Mutating a nanobody against a DUF7660 domain-containing protein

The target was a DUF7660 domain-containing protein from Burkholderiaceae.

Target sequence: MTIDRKRVAEIKTREDFVDFMADFVKSIRNGGAIENNTVDSYLEAMASWVEDMDGYYKNMGIANEVKLDTMNWRVLADIVVAATMYE

Starting nanobody, numbered sequentially along the chain like the target: QLQLQESGPGLVKPSETLSLTCTVSGGSIDNIVFLWSWIRQPPGKGLEWIGHINVYGKTNYNPSLENRVTISVDTSKNQFSLKLSSVTAADTAVYYCARVKYKSGGRYTLDYRGQGTLVTVSS

Folding the sequences together gives this model.
């Protein structure tokens, strides 16, 4: 299944985030596999990602595109998506 | 269930560009933890990593190939692709697309691979 949706990297506003979340939920319901599929495993993965994510952004050469000491909708969307799979 | 399928010409002439597309079904390509990767296996040899791309468009390439390789991603089509320019007979191989997961401790795990497609470089 192919879903035409806004890329996470393009999320800037509150409205962008809401639209992204609606599409992401639809993707999961239509059989998109996620690995952390219980509330507790998802929250654990979320915490682990948030702990590690500065290293990720540095390693990928995109640390200048995000400000991790100030919450923004793009970083929140990255967290939501990563928590489904991160271990 | 996630599936990866390679597509593209099986025969490419020397000096031309090899072009392959990987179509991902059963899951979204648009997730920051994944590195969408190309690997190949020349006849009678081991696997060789070509490179990967993440959802931000950031690429890493095998240094031995980097001057000839371009990997791109099209999230709207749930696809990523490989272009290898100026091919020779040495580029004949089975080409695989793969999903690699970035994990804690900076480790990487290949968790899904396509069936592979043979590309022959010949006149």
């Amino acid at each position: 299944m192919t879903i035409d949706r806004k890329r996470v990297a393009e999320i800037k506003t509150r409205e962008d985030f809401v639209d992204f979340m609606a599409d992401f939920v639809k993707s999961i319901r239509n059989g998109g596999a996620i690995e952390n599929n219980t509330v507790d495993s998802y929250l654990e993965a979320m915490a682990s990602w948030v702990e590690d994510m500065d290293g990720y952004y540095k390693n990928m050469g995109i640390a200048n595109e995000v400000k991790l000491d100030t919450m923004n909708w793009r970083v929140l969307a990255d967290i939501v998506v990563a928590a489904t799979m991160y271990e | 269930q996630l599936q990866l399928q390679e597509s593209g010409p099986g025969l490419v002439k020397p000096s031309e560009t090899l072009s392959l597309t990987c179509t991902v079904s059963g899951g979204s390509i648009d997730n920051i933890v994944f590195l969408w990767s190309w690997i190949r296996q020349p006849p009678g040899k081991g696997l060789e990593w070509i490179g990967h791309i993440n959802v931000y468009g950031k690429t890493n390439y095998n240094p031995s190939l980097e001057n000839r390789v371009t990997i791109s991603v099209d999230t709207s089509k749930n696809q990523f692709s490989l272009k290898l320019s100026s091919v020779t007979a040495a580029d004949t191989a089975v080409y695989y697309c793969a999903r690699v997961k970035y994990k804690s401790g900076g480790r990487y795990t290949l968790d899904y691979r396509g069936q592979g497609t043979l590309v022959t470089v010949s006149s």

All structures and changes in binding described here were computed, and none was measured.

The first mutant carried Y108->H in the nanobody's CDR3, and predicted binding was essentially unchanged. The tyrosine had only grazed target M60, and the smaller histidine made no lasting contact, so there was probably little to lose. The starting design remained the running best.

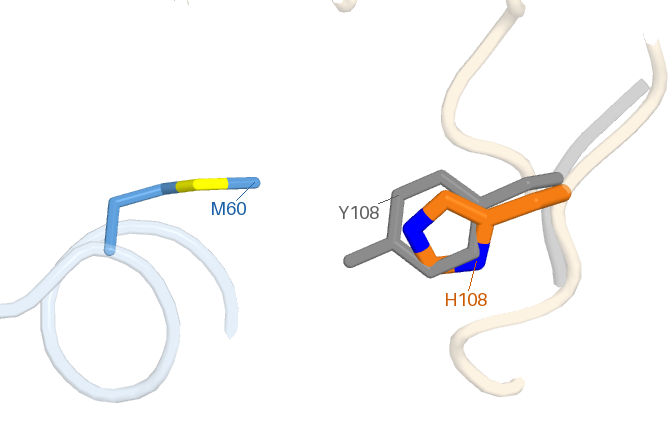
Y108->H beside target M60, with the old side chain in gray, the new one in orange and the target in blue. In every panel, a dashed line is a polar contact in that particular model; the text follows the consensus of the predictions, so the two can differ.

G26->E, in CDR1, ranked about level with the running best and was not kept. The glycine had brushed target G31, G32 and A33, and the glutamate found no steady partner for its charge. Elsewhere, binder Y102 gained a hydrogen bond to the backbone of target Y56, without evident benefit.

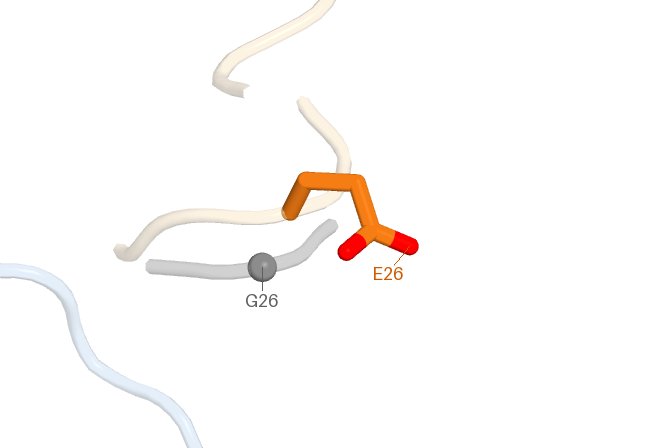
G26->E, with no target residue near enough to be drawn.

The CDR1 mutations N31->W and I32->K were made together, and predicted affinity fell sharply. Binder N31 had rested against target V81 and hydrogen-bonded to its backbone. Binder I32 had sat among target W49, Y56, D78 and A82, with a hydrogen bond from its own backbone to that tyrosine. The mutant could not be placed reliably on the target. A charge in this largely nonpolar site could have been responsible, as could the bulk of the tryptophan.

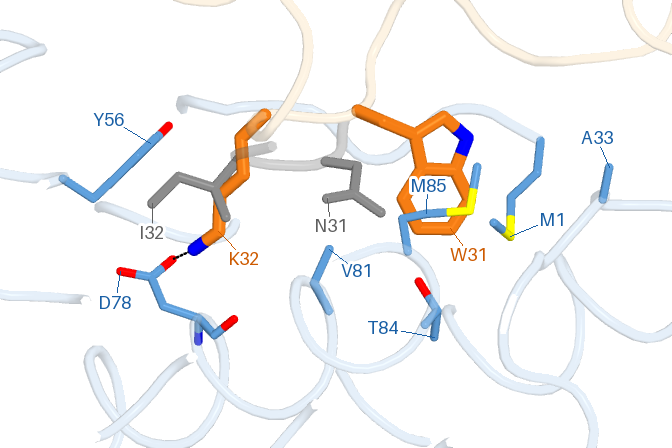
N31->W and I32->K, with target residues including Y56, D78, V81 and M85.

With I32->N alone, predicted affinity held roughly steady. The asparagine still lay against target W49 and A82 and kept the backbone hydrogen bond to target Y56. It gave up packing against target Y56 and D78 but formed hydrogen bonds to the backbone of D78 and A82. These may have paid for burying a polar group of about isoleucine's size. The running best kept I32.

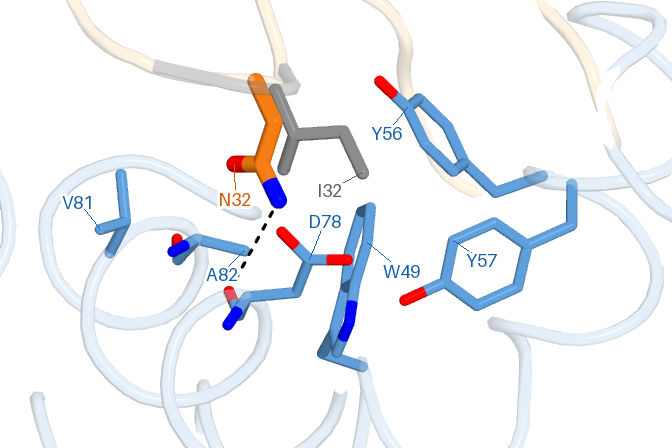
I32->N among target W49, Y56, D78 and A82.

K103->N, in CDR3, was computed to be about neutral and was not carried forward. The lysine had lain against target E87 and formed a salt bridge with it, whereas the asparagine hardly reached target Y86 and E87. Binder Y102 also replaced binder V33 against Y86. The bridge seemed dispensable, perhaps because binder K101 paired with the same glutamate.

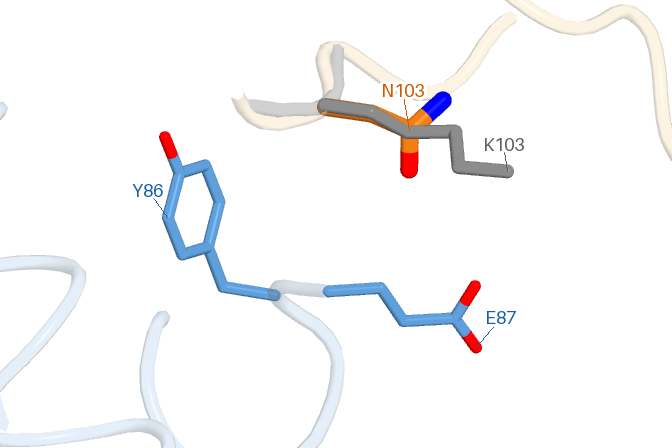
K103->N next to target Y86 and E87.

The next mutant combined V55->D and G57->E in CDR2, and the modelled interface was no better or worse overall. Binder V55 had made a backbone hydrogen bond to target R7, which binder G57 only skimmed. The new aspartate packed against target R5 in a salt bridge, and the glutamate bridged to target K6. Meanwhile binder Y102 exchanged its hydrogen bond to target N59 for new contacts with target W49, D52 and Y56, and binder K103 stopped packing against target E87. Complementary charges thus brought no net gain, and the running best stayed as it was.

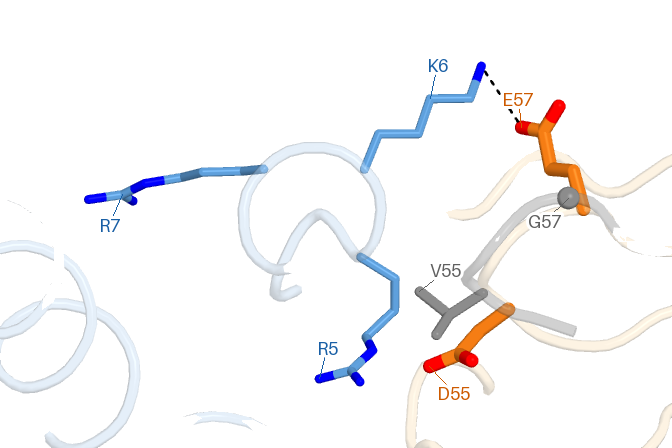
V55->D and G57->E with target R5, K6 and R7.

I32->A in CDR1, paired with Y102->H in CDR3, ranked far lower. Binder I32 had occupied the site by target W49 and A82, while binder Y102 had leaned on target Y56 and M60 and hydrogen-bonded to target N59. No trustworthy model of the new complex emerged. Both mutations removed nonpolar surface, a plausible cause, but their shares could not be separated.

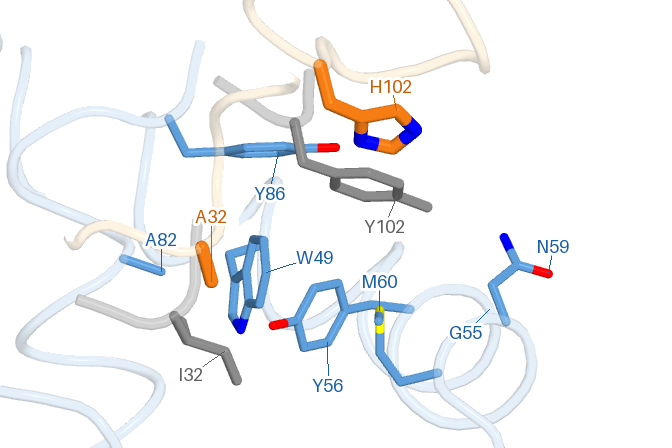
I32->A and Y102->H with target W49, Y56, N59, M60 and A82.

Y102->F left predicted binding much as it was. Without the hydroxyl, the hydrogen bond to target N59 disappeared, and the ring lay against target W49, Y56 and Y86 instead of Y56 and M60. This suggested that the aromatic ring mattered more than the hydroxyl. Tyrosine stayed in the running best.

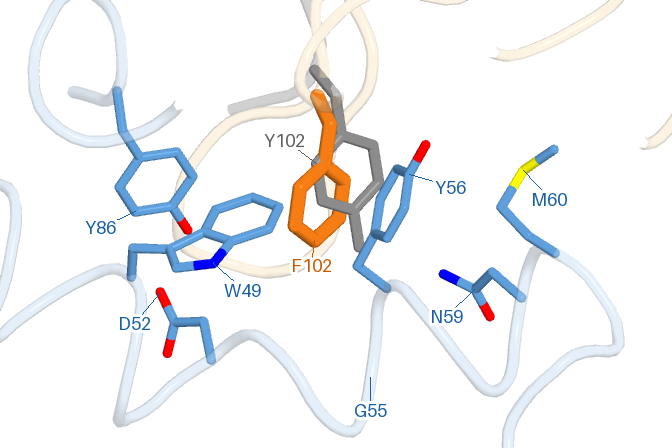
Y102->F among target W49, Y56, N59, M60 and Y86.

At the same position, Y102->R was computed to be strongly unfavorable. The ring that had met target Y56 and M60 was gone, and the mutant's position was too uncertain to assign new contacts. Since phenylalanine had been tolerated, the likely problem was putting a flexible, charged side chain against an aromatic and methionine surface.

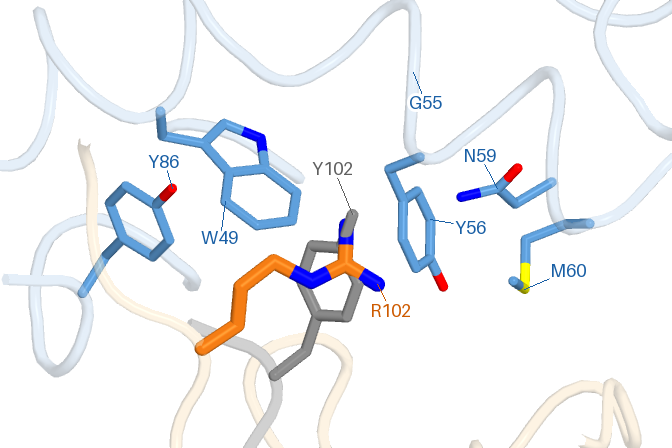
Y102->R with target W49, Y56, N59, M60 and Y86.

When V33->K was introduced in CDR1, predicted affinity dropped steeply. The valine had nestled among target W49, A82, M85 and Y86, and the lysine mutant had no dependable binding geometry. None of those neighbors offered a negative charge, so a long, cationic side chain was probably hard to accommodate.

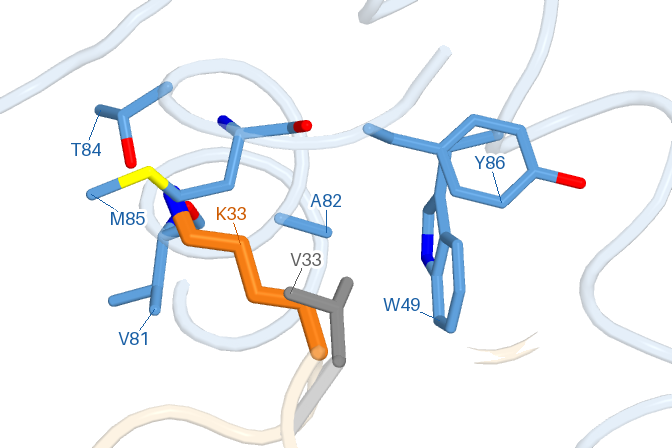
V33->K, laid onto the earlier design's pose, with target W49, A82, M85 and Y86.

Two CDR2 mutations, N54->R and Y56->R, together greatly reduced predicted binding. Binder N54 had hydrogen-bonded to the target's Y56. The binder's own Y56 had touched target A9, I62 and R74 and hydrogen-bonded to target D78. The new complex could not be modelled with confidence. Lost contacts, crowding or repulsion from target R74 might each have contributed, and neither arginine was tested alone.

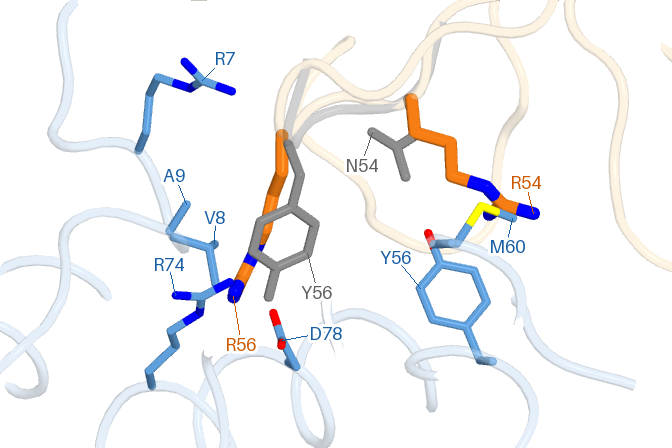
N54->R and Y56->R, laid onto the earlier design's pose, with target A9, Y56, R74 and D78.

The mutant with F34->N in CDR1 and Y102->E in CDR3 ranked far below the running best. Binder F34 had covered target M85, and binder Y102 had met target Y56 and M60. With both rings replaced by polar groups, no reliable arrangement was found. The result fitted a preference for a large, uncharged ring at 102, although F34->N could also have accounted for it.

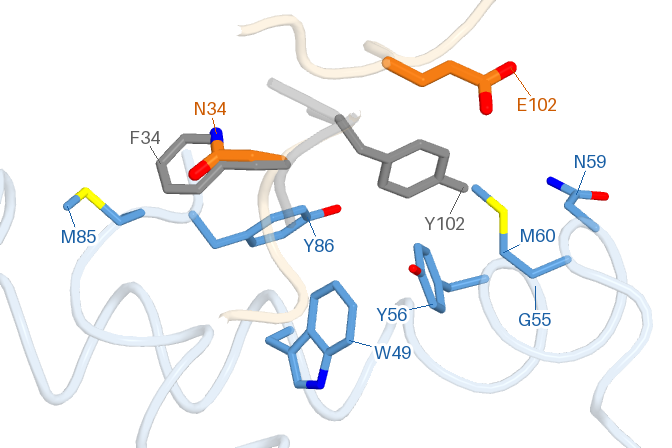
F34->N and Y102->E, laid onto the earlier design's pose, with target Y56, N59, M60 and M85.

G57->E appeared again, now with N60->K, also in CDR2, and predicted affinity rose greatly. Where the glycine had scarcely reached target R7, the glutamate formed a salt bridge with target K6. Binder N60 had had no stable contact, and the lysine only brushed target N59. Nearby, binder N54 settled against target M60 and hydrogen-bonded to its backbone, while binder Y56 left target R74 and D78 and packed against target Y56.

The same bridge to K6 had brought no net gain alongside V55->D, so it could not simply be given the credit. The rearranged CDR2 contacts may have mattered. This double mutant became the running best, and later mutants carried both mutations.

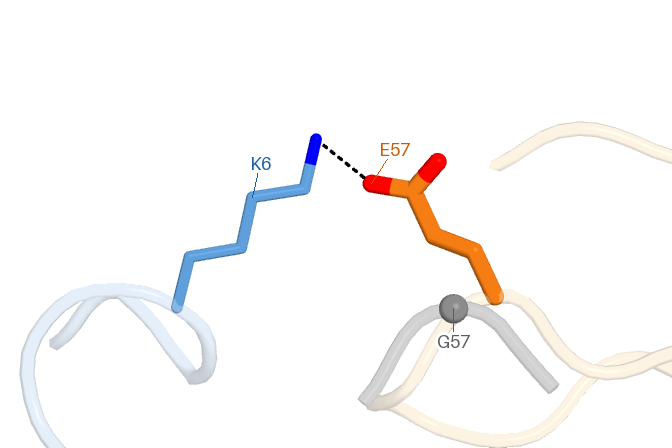
G57->E beside target K6.

On this background, I32->V was computed to be unfavorable. The valine, one carbon smaller, kept contact with target W49, Y56 and D78 but no longer reached A82. Binder N54 lost its hold on target M60, and binder N31 lost a hydrogen bond to target T84. New contacts from binder G26 to target A33 and from binder D30 to target V8 apparently did not compensate. Reach may have counted for more than hydrophobicity here, since the tolerated asparagine had still touched A82.

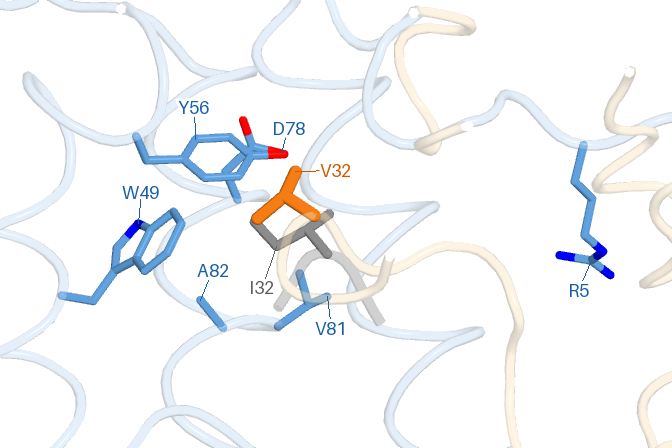
I32->V among target R5, W49, Y56, D78, V81 and A82.

With D30->Q and F34->S in CDR1, the modelled interface deteriorated severely. Binder D30 had rested on target I3, whereas the glutamine made only glancing contacts with target R5 through V8 and with V81. The serine kept little of the phenylalanine's contact with target M85. Packing loosened at both positions, and either loss could have caused the decline.

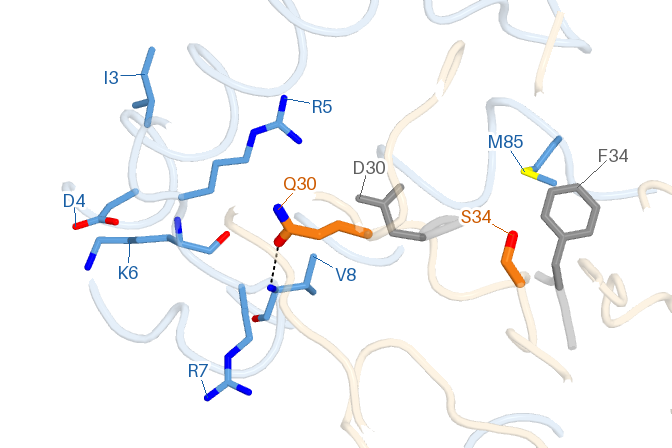
D30->Q and F34->S with target I3 through V8 and M85.

D30->S on its own improved predicted binding. The serine preserved the contact with target I3 and added a hydrogen bond to that residue's backbone, while its own backbone bonded to target R5. A short side chain with a hydrogen-bond donor, which aspartate lacks, seemed to fit closely against the target's N-terminal stretch. S30 joined E57 and K60 in the running best.

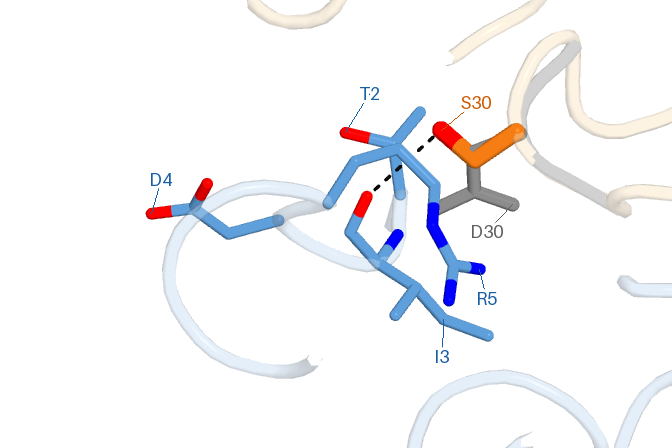
D30->S alongside target T2, I3, D4 and R5.

Combining F34->L in CDR1 with Y56->E in CDR2 lowered predicted affinity by a large margin. The leucine still met target M85, as the phenylalanine had. Binder Y56 had packed against target Y56, M60 and I62, but the glutamate instead formed salt bridges with target R5 and R74, close to the like charge of target D78. Hydrogen bonds from binder S30 to target R5 and from binder N54 to target M60 were lost, as was the packing of binder K101 against target E87. The contacts pointed to position 56, where new salt bridges may have been a poor exchange for the ring, but no single mutant confirmed this.

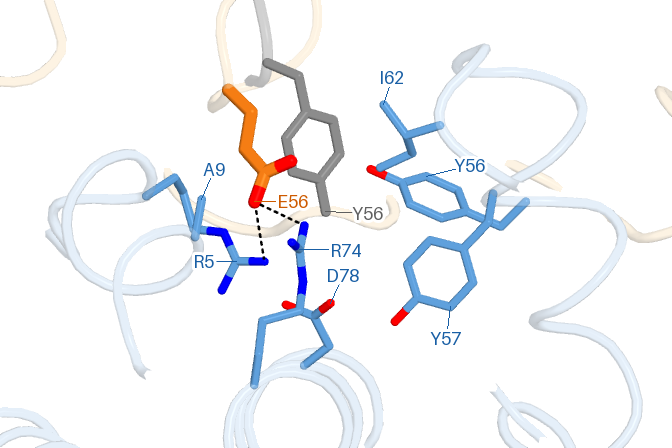
Y56->E with target R5, Y56, I62, R74 and D78.

S104->L, in CDR3, ranked much lower than the running best. The serine had lain against target Y86, with hydrogen bonds from its backbone to Y86 and from both backbone and side chain to the backbone of target E87. The leucine lost all of these and touched target D52 instead. In CDR1, binder S30 lost packing with target I3 and its bond to target R5, and binder I32 also parted from R5. A small hydroxyl side chain probably allowed a close approach that leucine prevented.

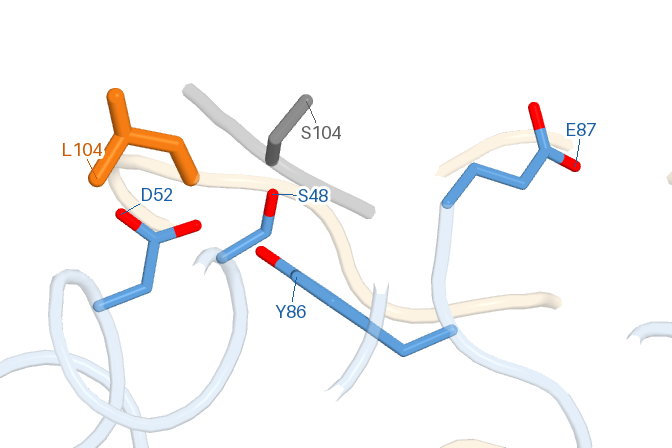
S104->L with target S48, D52, Y86 and E87.

The CDR1 pair N31->M and I32->L was computed to be favorable. The methionine kept the asparagine's packing against target V81 and M85 but not its hydrogen bonds to target V81 and T84. The leucine retained contact with target R5, W49, Y56, D78 and A82 and added V81, though its backbone no longer bonded to target Y56. Binder S30 and V33 lost packing with target I3 and M85 respectively, and binder R99 lost a salt bridge to target E35. With so much lost, the contacts did not readily explain the gain, although a better nonpolar fit around V81 was one possibility. Both mutations entered the running best, and neither could be credited separately.

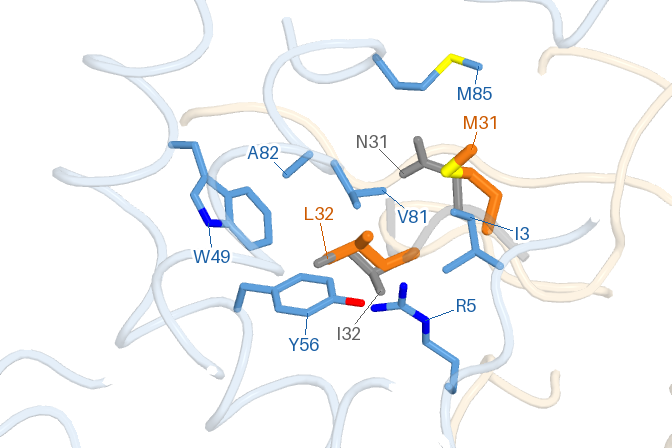
N31->M and I32->L with target R5, W49, Y56, V81, A82 and M85.

The best design overall carried D30->S, N31->M, I32->L, G57->E and N60->K. It ranked far higher than the starting nanobody, and its interface was predicted with confidence.

Final sequence: QLQLQESGPGLVKPSETLSLTCTVSGGSISMLVFLWSWIRQPPGKGLEWIGHINVYEKTKYNPSLENRVTISVDTSKNQFSLKLSSVTAADTAVYYCARVKYKSGGRYTLDYRGQGTLVTVSS

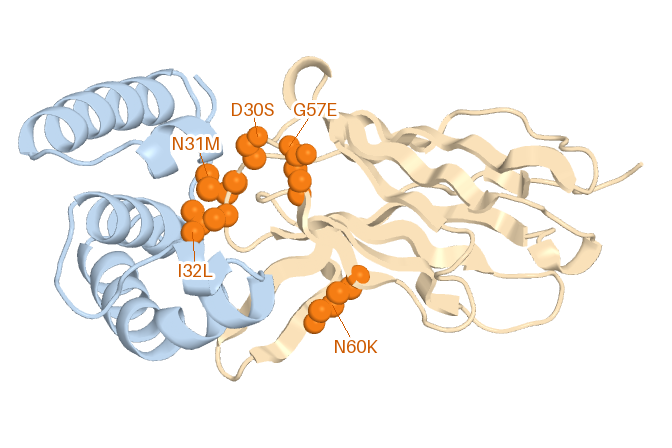
The whole final complex, with the target in pale blue, the binder in pale orange and the side chains that differ from the start as orange spheres.

Taken together, the predictions favored a binder with a nonpolar CDR1 core laid against the target's helical residues W49, Y56, V81, A82 and M85. Binder M31, L32, V33 and F34 supplied it. Position 32 did best with an uncharged, medium-sized side chain long enough to reach target A82, and position 33 was far better served by valine than by lysine. Beside this core, serine was favored at binder position 30, where it met the target's N-terminal stretch.

Around target Y56 and M60, the predictions favored tyrosine or phenylalanine at binder position 102 and, on the evidence of double mutants only, keeping binder N54 and Y56. Binder E57 and K60 were favored as a pair, with the glutamate facing target K6. At target Y86 and E87, the small, hydrogen-bonding binder S104 was strongly preferred to leucine. Binder K101 bridged target E35 and E87 but was never varied, while binder positions 26, 103 and 108 each tolerated the one substitution tried.

The changes to avoid, according to these predictions, were a positive charge at binder position 33 or 102, a shortened side chain at 32 and a bulky nonpolar one at 104. Every mutant that replaced binder F34 or Y56, or put a charge at 32, also ranked far lower, though always with a second mutation present. Added salt bridges were no guarantee of higher predicted affinity, and the favored designs all kept the nonpolar and aromatic center of the interface.